Substitutions in a nanobody against a Lon proteolytic domain-containing protein

The target is a Lon proteolytic domain-containing protein from Chlorellaceae.

Target sequence: MPAGGVPKDGPSAGVTLAVALVSLFTGRCVRADTALTGELTLRGLVLPVGGVKEKVLAAKAAGMRQVILPSRNLKDVEMELTEEEKMGIILTPAERLDQVLRAAFDPPIGLIPAEVGYPVARL

Starting nanobody, numbered sequentially rather than by an antibody scheme: EVQLVESGGGLVQAGGSLRLFCAASGFTLSDYAVAWLRQAPGKRREWVALIDTDGYTDYADSVKDRFTISRDNAKNTVSLQMNSLKPEDTAIYFCARYSPGTGQLWGQGTQVTVSS

Predicted complex (target, then binder):
Amino acid sequence: MPAGGVPKDGPSAGVTLAVALVSLFTGRCVRADTALTGELTLRGLVLPVGGVKEKVLAAKAAGMRQVILPSRNLKDVEMELTEEEKMGIILTPAERLDQVLRAAFDPPIGLIPAEVGYPVARL
Amino acid sequence: EVQLVESGGGLVQAGGSLRLFCAASGFTLSDYAVAWLRQAPGKRREWVALIDTDGYTDYADSVKDRFTISRDNAKNTVSLQMNSLKPEDTAIYFCARYSPGTGQLWGQGTQVTVSS
Repeated sequence: MPAGGVPKDGPSAGVTLAVALVSLFTGRCVRADTALTGELTLRGLVLPVGGVKEKVLAAKAAGMRQVILPSRNLKDVEMELTEEEKMGIILTPAERLDQVLRAAFDPPIGLIPAEVGYPVARL
Repeated sequence: EVQLVESGGGLVQAGGSLRLFCAASGFTLSDYAVAWLRQAPGKRREWVALIDTDGYTDYADSVKDRFTISRDNAKNTVSLQMNSLKPEDTAIYFCARYSPGTGQLWGQGTQVTVSS
């Protein structure tokens, strides 16, 4: 999330893209009932995003059962959504990419220290 | 069985303090983000405080600087220290665990009553 007034396109792009790459790389599908939002740092930390109420409501309207969201956005969801609006959707907070991967795939994917340089052969 | 039990509520005079505890059994509480919420009679439930798995904490504006959430991993608990209590803090206080894929696990709540 940039300081200095230049907004990033789509606040959920970082986590969603990372999970899509892991899905492609491992050949495993993301849980069909799960929506994702958040930005990632180079260290794999999940950063808060704007518009999280709208994203949760959109996921719910799309029939999703779970939203994986930044832990630092839980305050926003709890302050902005009513209990009725939260019904039927599981809020799954994440601080790091490994937590996202664990929640986004069934069975869970955990990050293992990479065998350097050969991800296709090691997956 | 997996459960959360709140304790430490009671009657206190305005300006006083209470410490609430949320004790987990059947699982390791430090593996989960935990929140305190409260519900006053005739009002909707409102969020009070959060502690995540890495120790990040956050608070509702109405309690900021008066309440402190913390973990005691050795006792498998989360606590809420409530200072400078006001009558508007009167509510049933619940702790909740955020569980990936399965939703929130709630305790039964503990009553806090602040008299003027």

All structures and binding outcomes here are computational predictions, not experimental measurements.

The first variant makes the substitutions T53N and G101F in the starting nanobody, our initial template. According to the structural model, the pair greatly decreases binding. In the template, T53 in CDR2 hydrogen-bonds to target E95 and Q99, and the backbone of G101 in CDR3 bonds to target Q66. The variant cannot be placed reliably on the target. Asparagine may disturb the threonine's bonds, or phenylalanine may crowd the interface, but the effects cannot be separated.

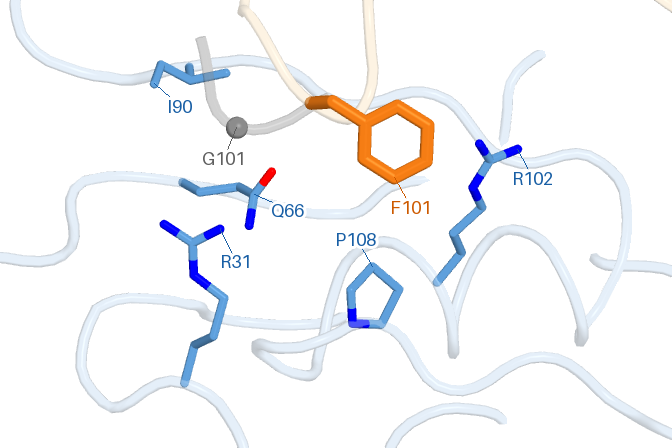
G101F, overlaid on the template's pose, with the old side chain gray, the new one orange and target residues including R31, Q66 and I90 blue. Here and below, any dashes link polar atoms that lie close in one sampled model; the text follows the consensus of the predictions, so the two can differ.

Predicted affinity for the P100Q and Q104K variant stays about the same. Glutamine at 100 rests against target T92, as proline does. Binder Q104 only grazes target E78, whereas lysine forms a salt bridge with it. However, the lysine also sits near the positive target K86, and binder G101 loses its bond to target Q66. Gains and losses may cancel, and the template is kept.

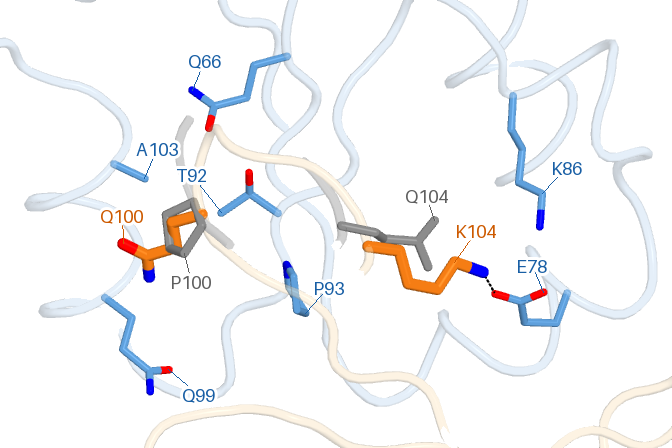
P100Q and Q104K with target E78, K86 and T92.

In this binder, G101N is predicted to boost binding. Glycine offers only its backbone bond to target Q66. Asparagine keeps that, adds a backbone bond to target R65, lies against target R31 and hydrogen-bonds to both R31 and Q66. A small amide that can donate and accept hydrogen bonds appears well suited to this polar patch. The variant becomes the template.

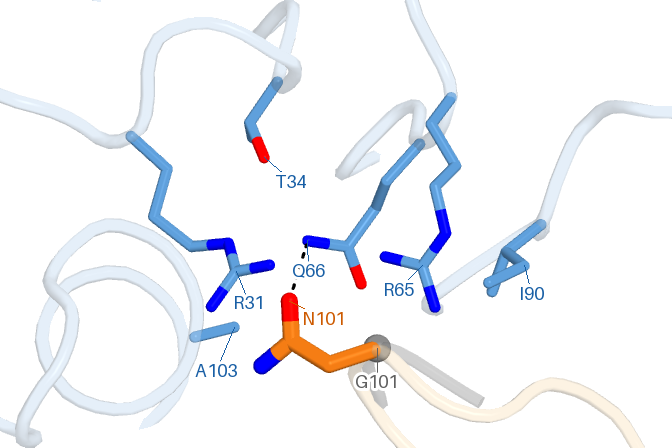
G101N with target R31, R65 and Q66.

After Q104S, the binder is expected to bind far more loosely. This CDR3 glutamine makes only glancing contact with target E78, yet with serine the model finds no dependable binding arrangement. Since lysine is tolerated here, a long polar side chain that reaches toward E78 may matter, though so light a contact does not explain the size of the loss.

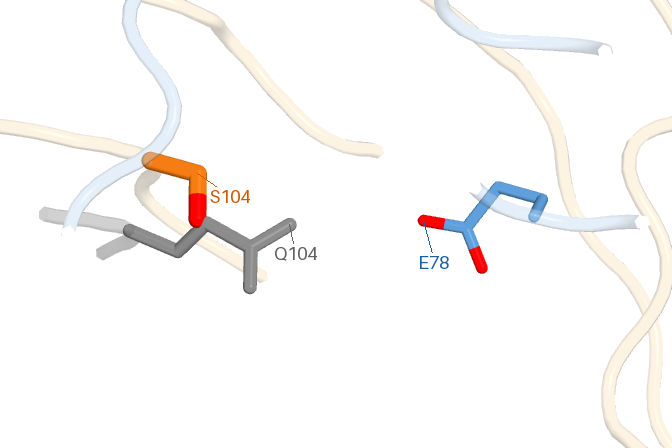
Q104S with target E78.

For binding to the target, D52M with N101G is predicted to be very harmful. Binder D52 in CDR2 lies against target E95 despite their shared negative charge. Methionine removes that charge, while glycine gives up the asparagine's bonds to target R31 and Q66. The resulting complex is too uncertain to read. Because this variant differs from the starting nanobody only by D52M, methionine is probably a poor fit in its own right.

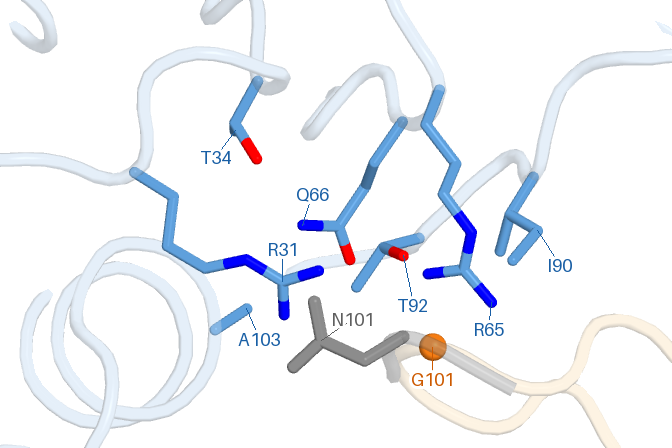
N101G with target R31, R65 and Q66.

Y56K with Y98F is strongly unfavorable for modelled binding. In the template, Y56 in CDR2 leans on target R72, while Y98 in CDR3 covers target L74 and P93 and hydrogen-bonds to E78. Lysine would bring a positive charge near the arginine, and phenylalanine lacks the hydroxyl for the bond to E78. Either could be costly, but there is no trustworthy structure of the variant to check.

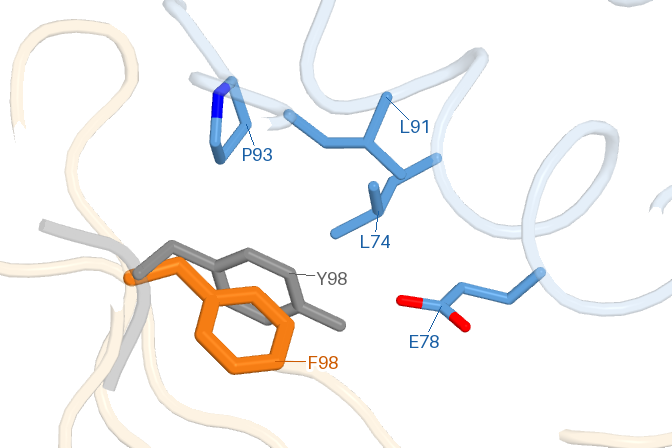
Y98F, overlaid on the template's pose, with target L74, E78 and P93.

According to the structural model, L50F with Y98N sharply decreases binding. Binder L50 in CDR2 touches target L74, whereas phenylalanine meets target S71 and R72. Asparagine at 98 still contacts target L74 and P93 but makes no bond to E78. The nanobody shifts, gaining a salt bridge from its D52 to target R72 while losing polar links to target K75, R96 and Q99. Added bulk at 50 and shorter reach at 98 may both contribute.

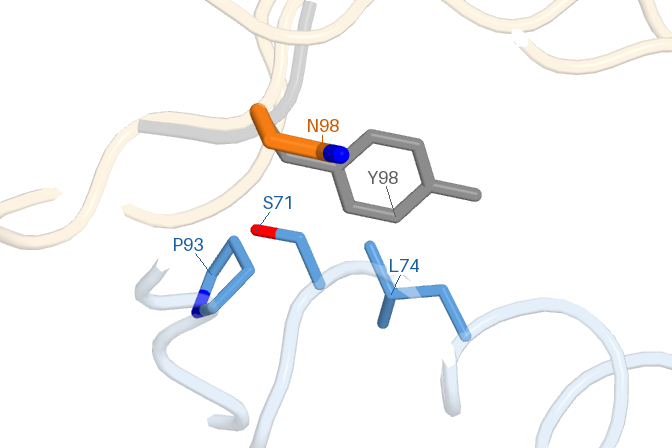
Y98N, with the template overlaid on the variant's pose, beside target S71, L74 and P93.

Predicted affinity for the D58Y and P100S variant goes down steeply. Binder D58 in CDR2 forms a salt bridge with target K75, which neutral tyrosine cannot reproduce. Serine replaces the proline ring that sits against target T92 and may also loosen CDR3. Both explanations are tentative, because the model does not settle on a bound position.

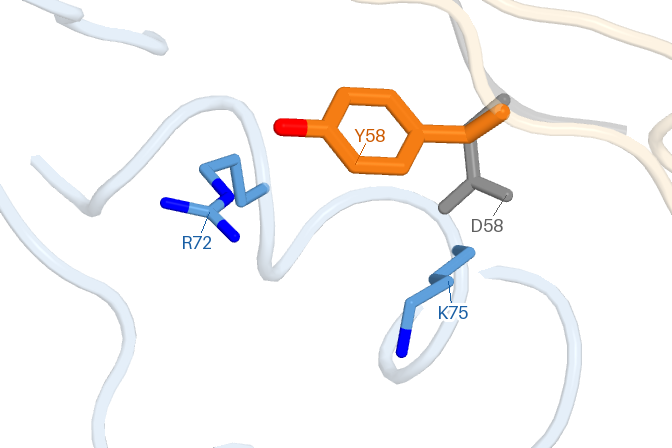
D58Y with target R72 and K75.

In this binder, Y56G reduces predicted binding. The tyrosine lies against target R72, and glycine makes no lasting contact in its place. Binder Y59 and D61 also lose their links to target K75. Aromatic rings pair well with the flat, charged end of arginine, so this single substitution suggests that the ring provides useful contact.

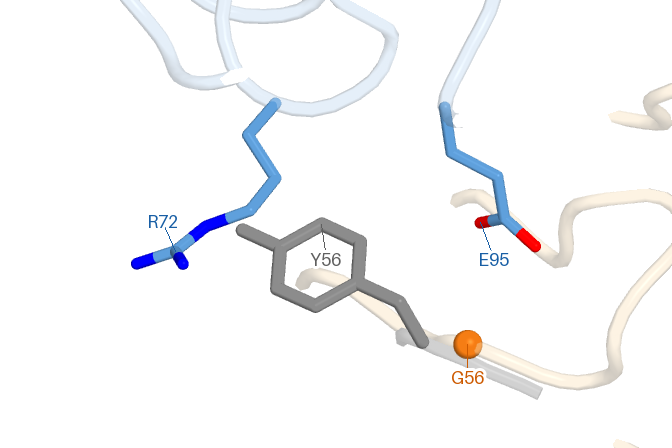
Y56G with target R72 and E95.

After L50I and P100L, the binder is expected to bind much more loosely. The original residues contact target L74 and T92, respectively, and their replacements cannot be located with confidence. Both substitutions preserve nonpolar character, so shape is a plausible cause: isoleucine branches nearer the backbone than leucine, and leucine lacks proline's constraining ring.

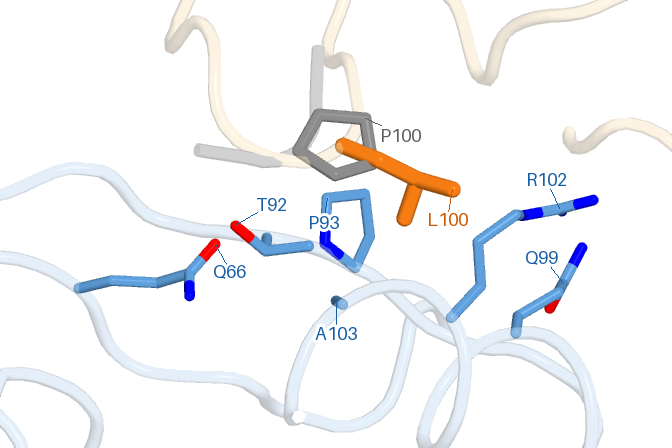
P100L with target T92, P93 and A103.

For binding to the target, L50F with P100W is computed to be very harmful. Tryptophan keeps the contact with target T92, but phenylalanine again trades target L74 for S71 and R72. The nanobody moves, and links to target K75 and Q99 break. A shift in both L50F variants casts suspicion on the ring at 50, although neither tests it alone.

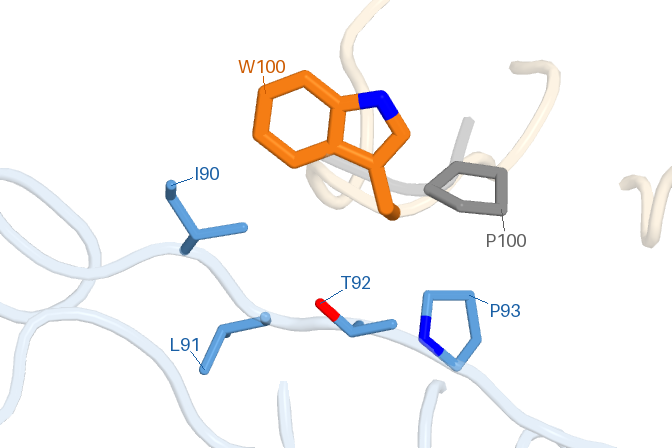
P100W, with the template overlaid on the variant's pose, beside target I90, T92 and P93.

Y98W with G103W is highly unfavorable for predicted binding. Binder Y98 fits against target L74, P93 and E78, while G103, also in CDR3, just brushes target I90. The variant yields no credible complex. Two large indole rings may overfill this region, and tryptophan cannot place a hydrogen-bonding group just where tyrosine does.

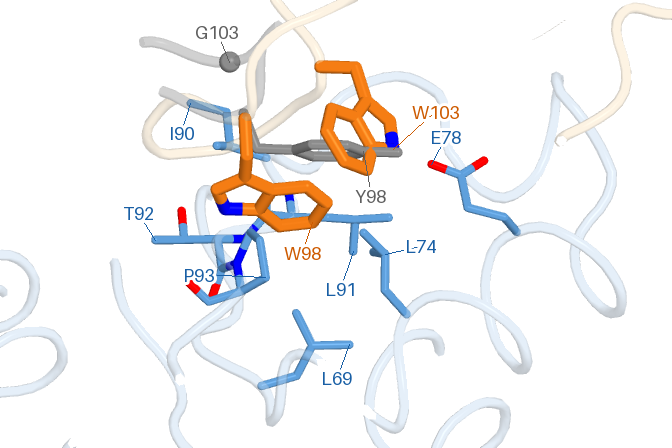
Y98W and G103W, overlaid on the template's pose, with target L74, E78, I90 and P93.

According to the structural model, L50Q with T102Q increases binding. Glutamine at 50 retains leucine's contact with target L74 and adds hydrogen bonds to the side chain and backbone of target S71. Position 102 in CDR3 only skims target I90, before and after. The new bonds are the most visible explanation, though the substitutions are not tested separately. The gain comes even as binder D54 loses its salt bridge to target R96 and binder Y59 and D61 release target K75, so those links appear dispensable. Both substitutions join G101N in the template.

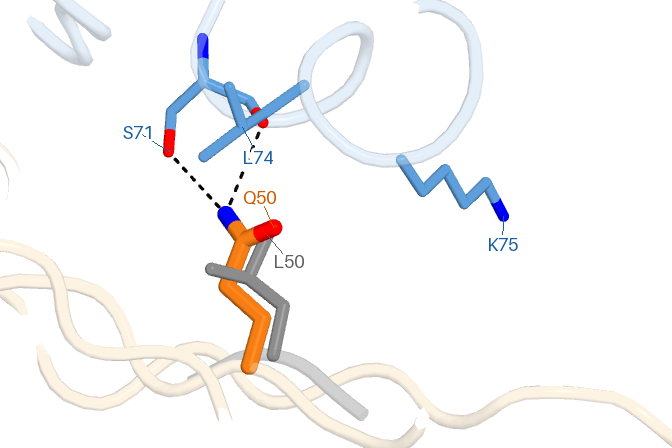
L50Q with target S71, L74 and K75.

Predicted affinity for the T53Q and Y98F variant goes far down. Binder T53 holds target E95 and Q99 through hydrogen bonds that the longer glutamine may overshoot, and Y98F again removes the hydroxyl that bonds to target E78. Neither variant containing Y98F has a reliable placement. This suggests that the hydroxyl matters, but each carries another substitution too.

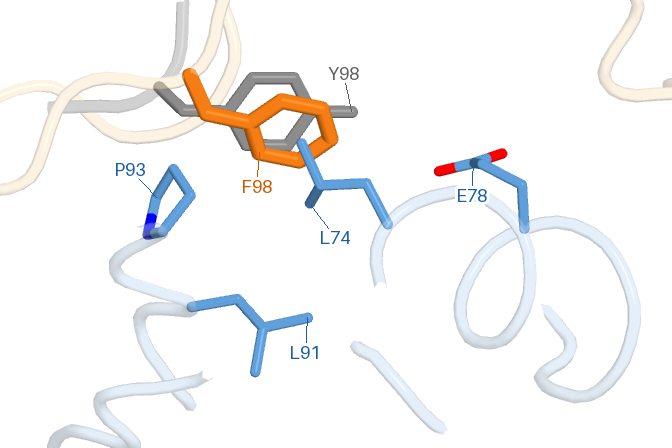
Y98F with target L74, E78 and P93.

In this binder, T53S with G103Y greatly reduces modelled binding. Serine still bonds to target E95 but exchanges Q99 for R96. Tyrosine at 103 finds no stable partner, whereas glycine lightly touches target I90. The nanobody changes position, separating its W47, Q50 and P100 from target M79, S71 and T92, respectively. As with G103W, a bulky ring may be hard to accommodate, though losing threonine's methyl group could also count.

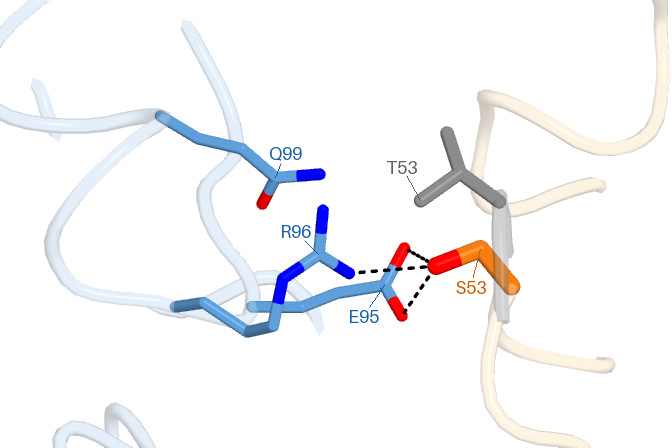
T53S with target E95, R96 and Q99.

After A33V and D54S, the binder is expected to bind tighter. In CDR1, alanine hardly reaches target P93, while the larger valine fits against it. In CDR2, aspartate holds a negative charge near target E95 and no longer has its salt bridge to target R96. Serine removes that charge, keeps the backbone bond to E95 and adds a side-chain hydrogen bond to it. Better packing and less repulsion may both help, and both substitutions enter the template.

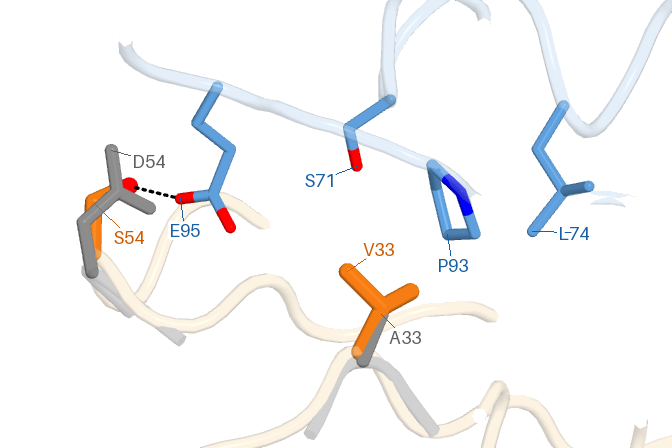
D54S and A33V with target L74, P93 and E95.

For binding to the target, P100D with G103D is predicted to be largely inconsequential. Aspartate at 100 keeps the contact with target T92, reaches target A103 and forms a salt bridge with target R102. Binder position 103 remains at the fringe of target I90. Meanwhile, binder N101 gains contacts with target Q66 and T92 but loses its hold on R31, which may offset the new salt bridge. The template is unchanged.

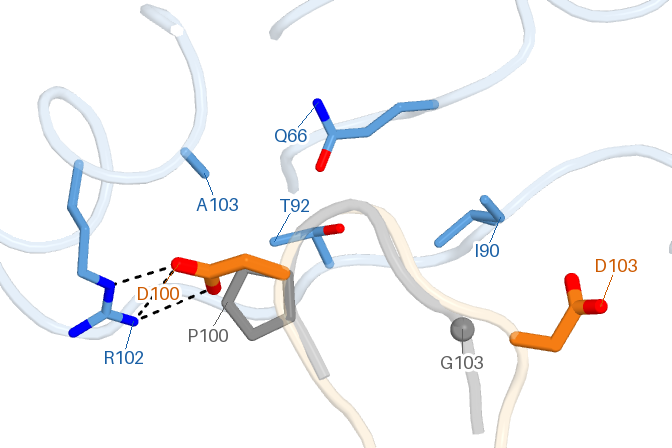
P100D and G103D with target I90, T92, R102 and A103.

D58E with Y98L is strongly unfavorable for computed binding. Glutamate keeps the salt bridge to target K75 and adds one to R72. Leucine retains tyrosine's contact with target L74 but gives up E78 and P93. The nanobody is displaced, with its V33 leaving target P93 and its W47 leaving target E78. The loss fits an anchoring role for Y98, although the longer acid at 58 may share the blame.

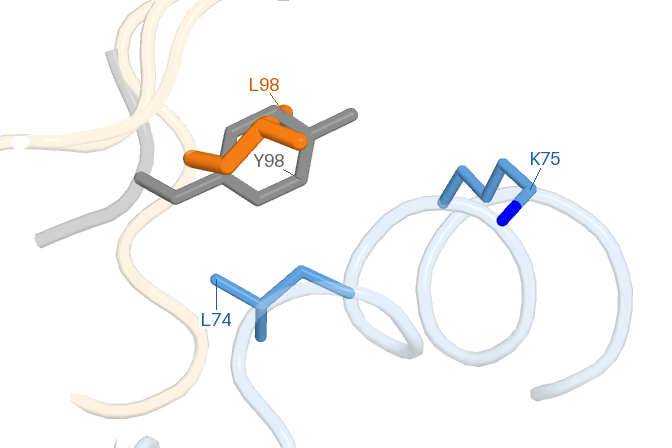
Y98L, with the template overlaid on the variant's pose, beside target L74 and K75.

The best design overall carries A33V, L50Q, D54S, G101N and T102Q. It is predicted to bind far better than the starting nanobody, and its interface is modelled with confidence.

Final sequence: EVQLVESGGGLVQAGGSLRLFCAASGFTLSDYVVAWLRQAPGKRREWVAQIDTSGYTDYADSVKDRFTISRDNAKNTVSLQMNSLKPEDTAIYFCARYSPNQGQLWGQGTQVTVSS

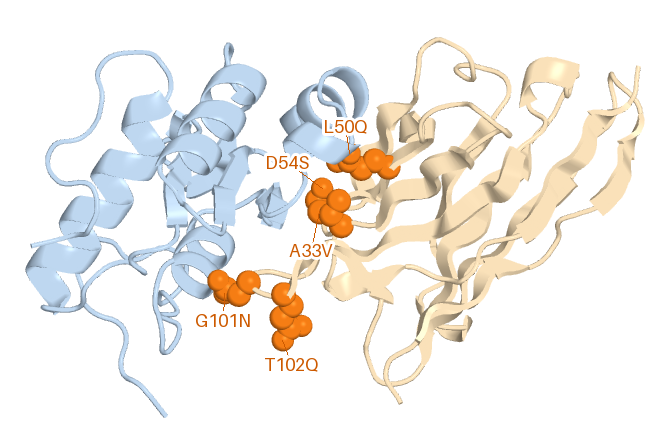
The final complex, with the target pale blue, the binder pale orange and the side chains that differ from the start shown as orange spheres.

The predictions favor a binder that covers target L74 and P93 and pairs with the polar groups around them. Binder Y98 does both, contacting that patch while bonding to target E78. Valine suits position 33 beside target P93, and glutamine suits position 50 between target L74 and S71. Along the target helix, framework W47 lies against target K75, E78 and M79, aromatic Y56 meets target R72, and acidic D58 pairs with target K75. Binder position 104 appears to need a long polar side chain, and in the final design its glutamine bonds to target E78.

Around target E95, the predictions favor small hydroxyl side chains, threonine at binder position 53 and serine at 54. Binder D52 is worth keeping despite its charge, and it bonds to target S71 in the final design. Asparagine at 101 suits the patch formed by target R31, R65 and Q66. Proline at 100 serves against target T92, with glutamine and aspartate tolerated in the pairs tried.

The predictions argue against shrinking binder Y56 to glycine or Q104 to serine. Less directly, because the evidence comes from paired substitutions, they also argue against replacing binder Y98 or T53 and against large aromatic rings at binder positions 50, 100, 101 and 103. They give little reason to pursue a new salt bridge at the expense of existing contacts, and instead favor modest substitutions that add a hydrogen bond or fill a small gap while the nanobody stays in place.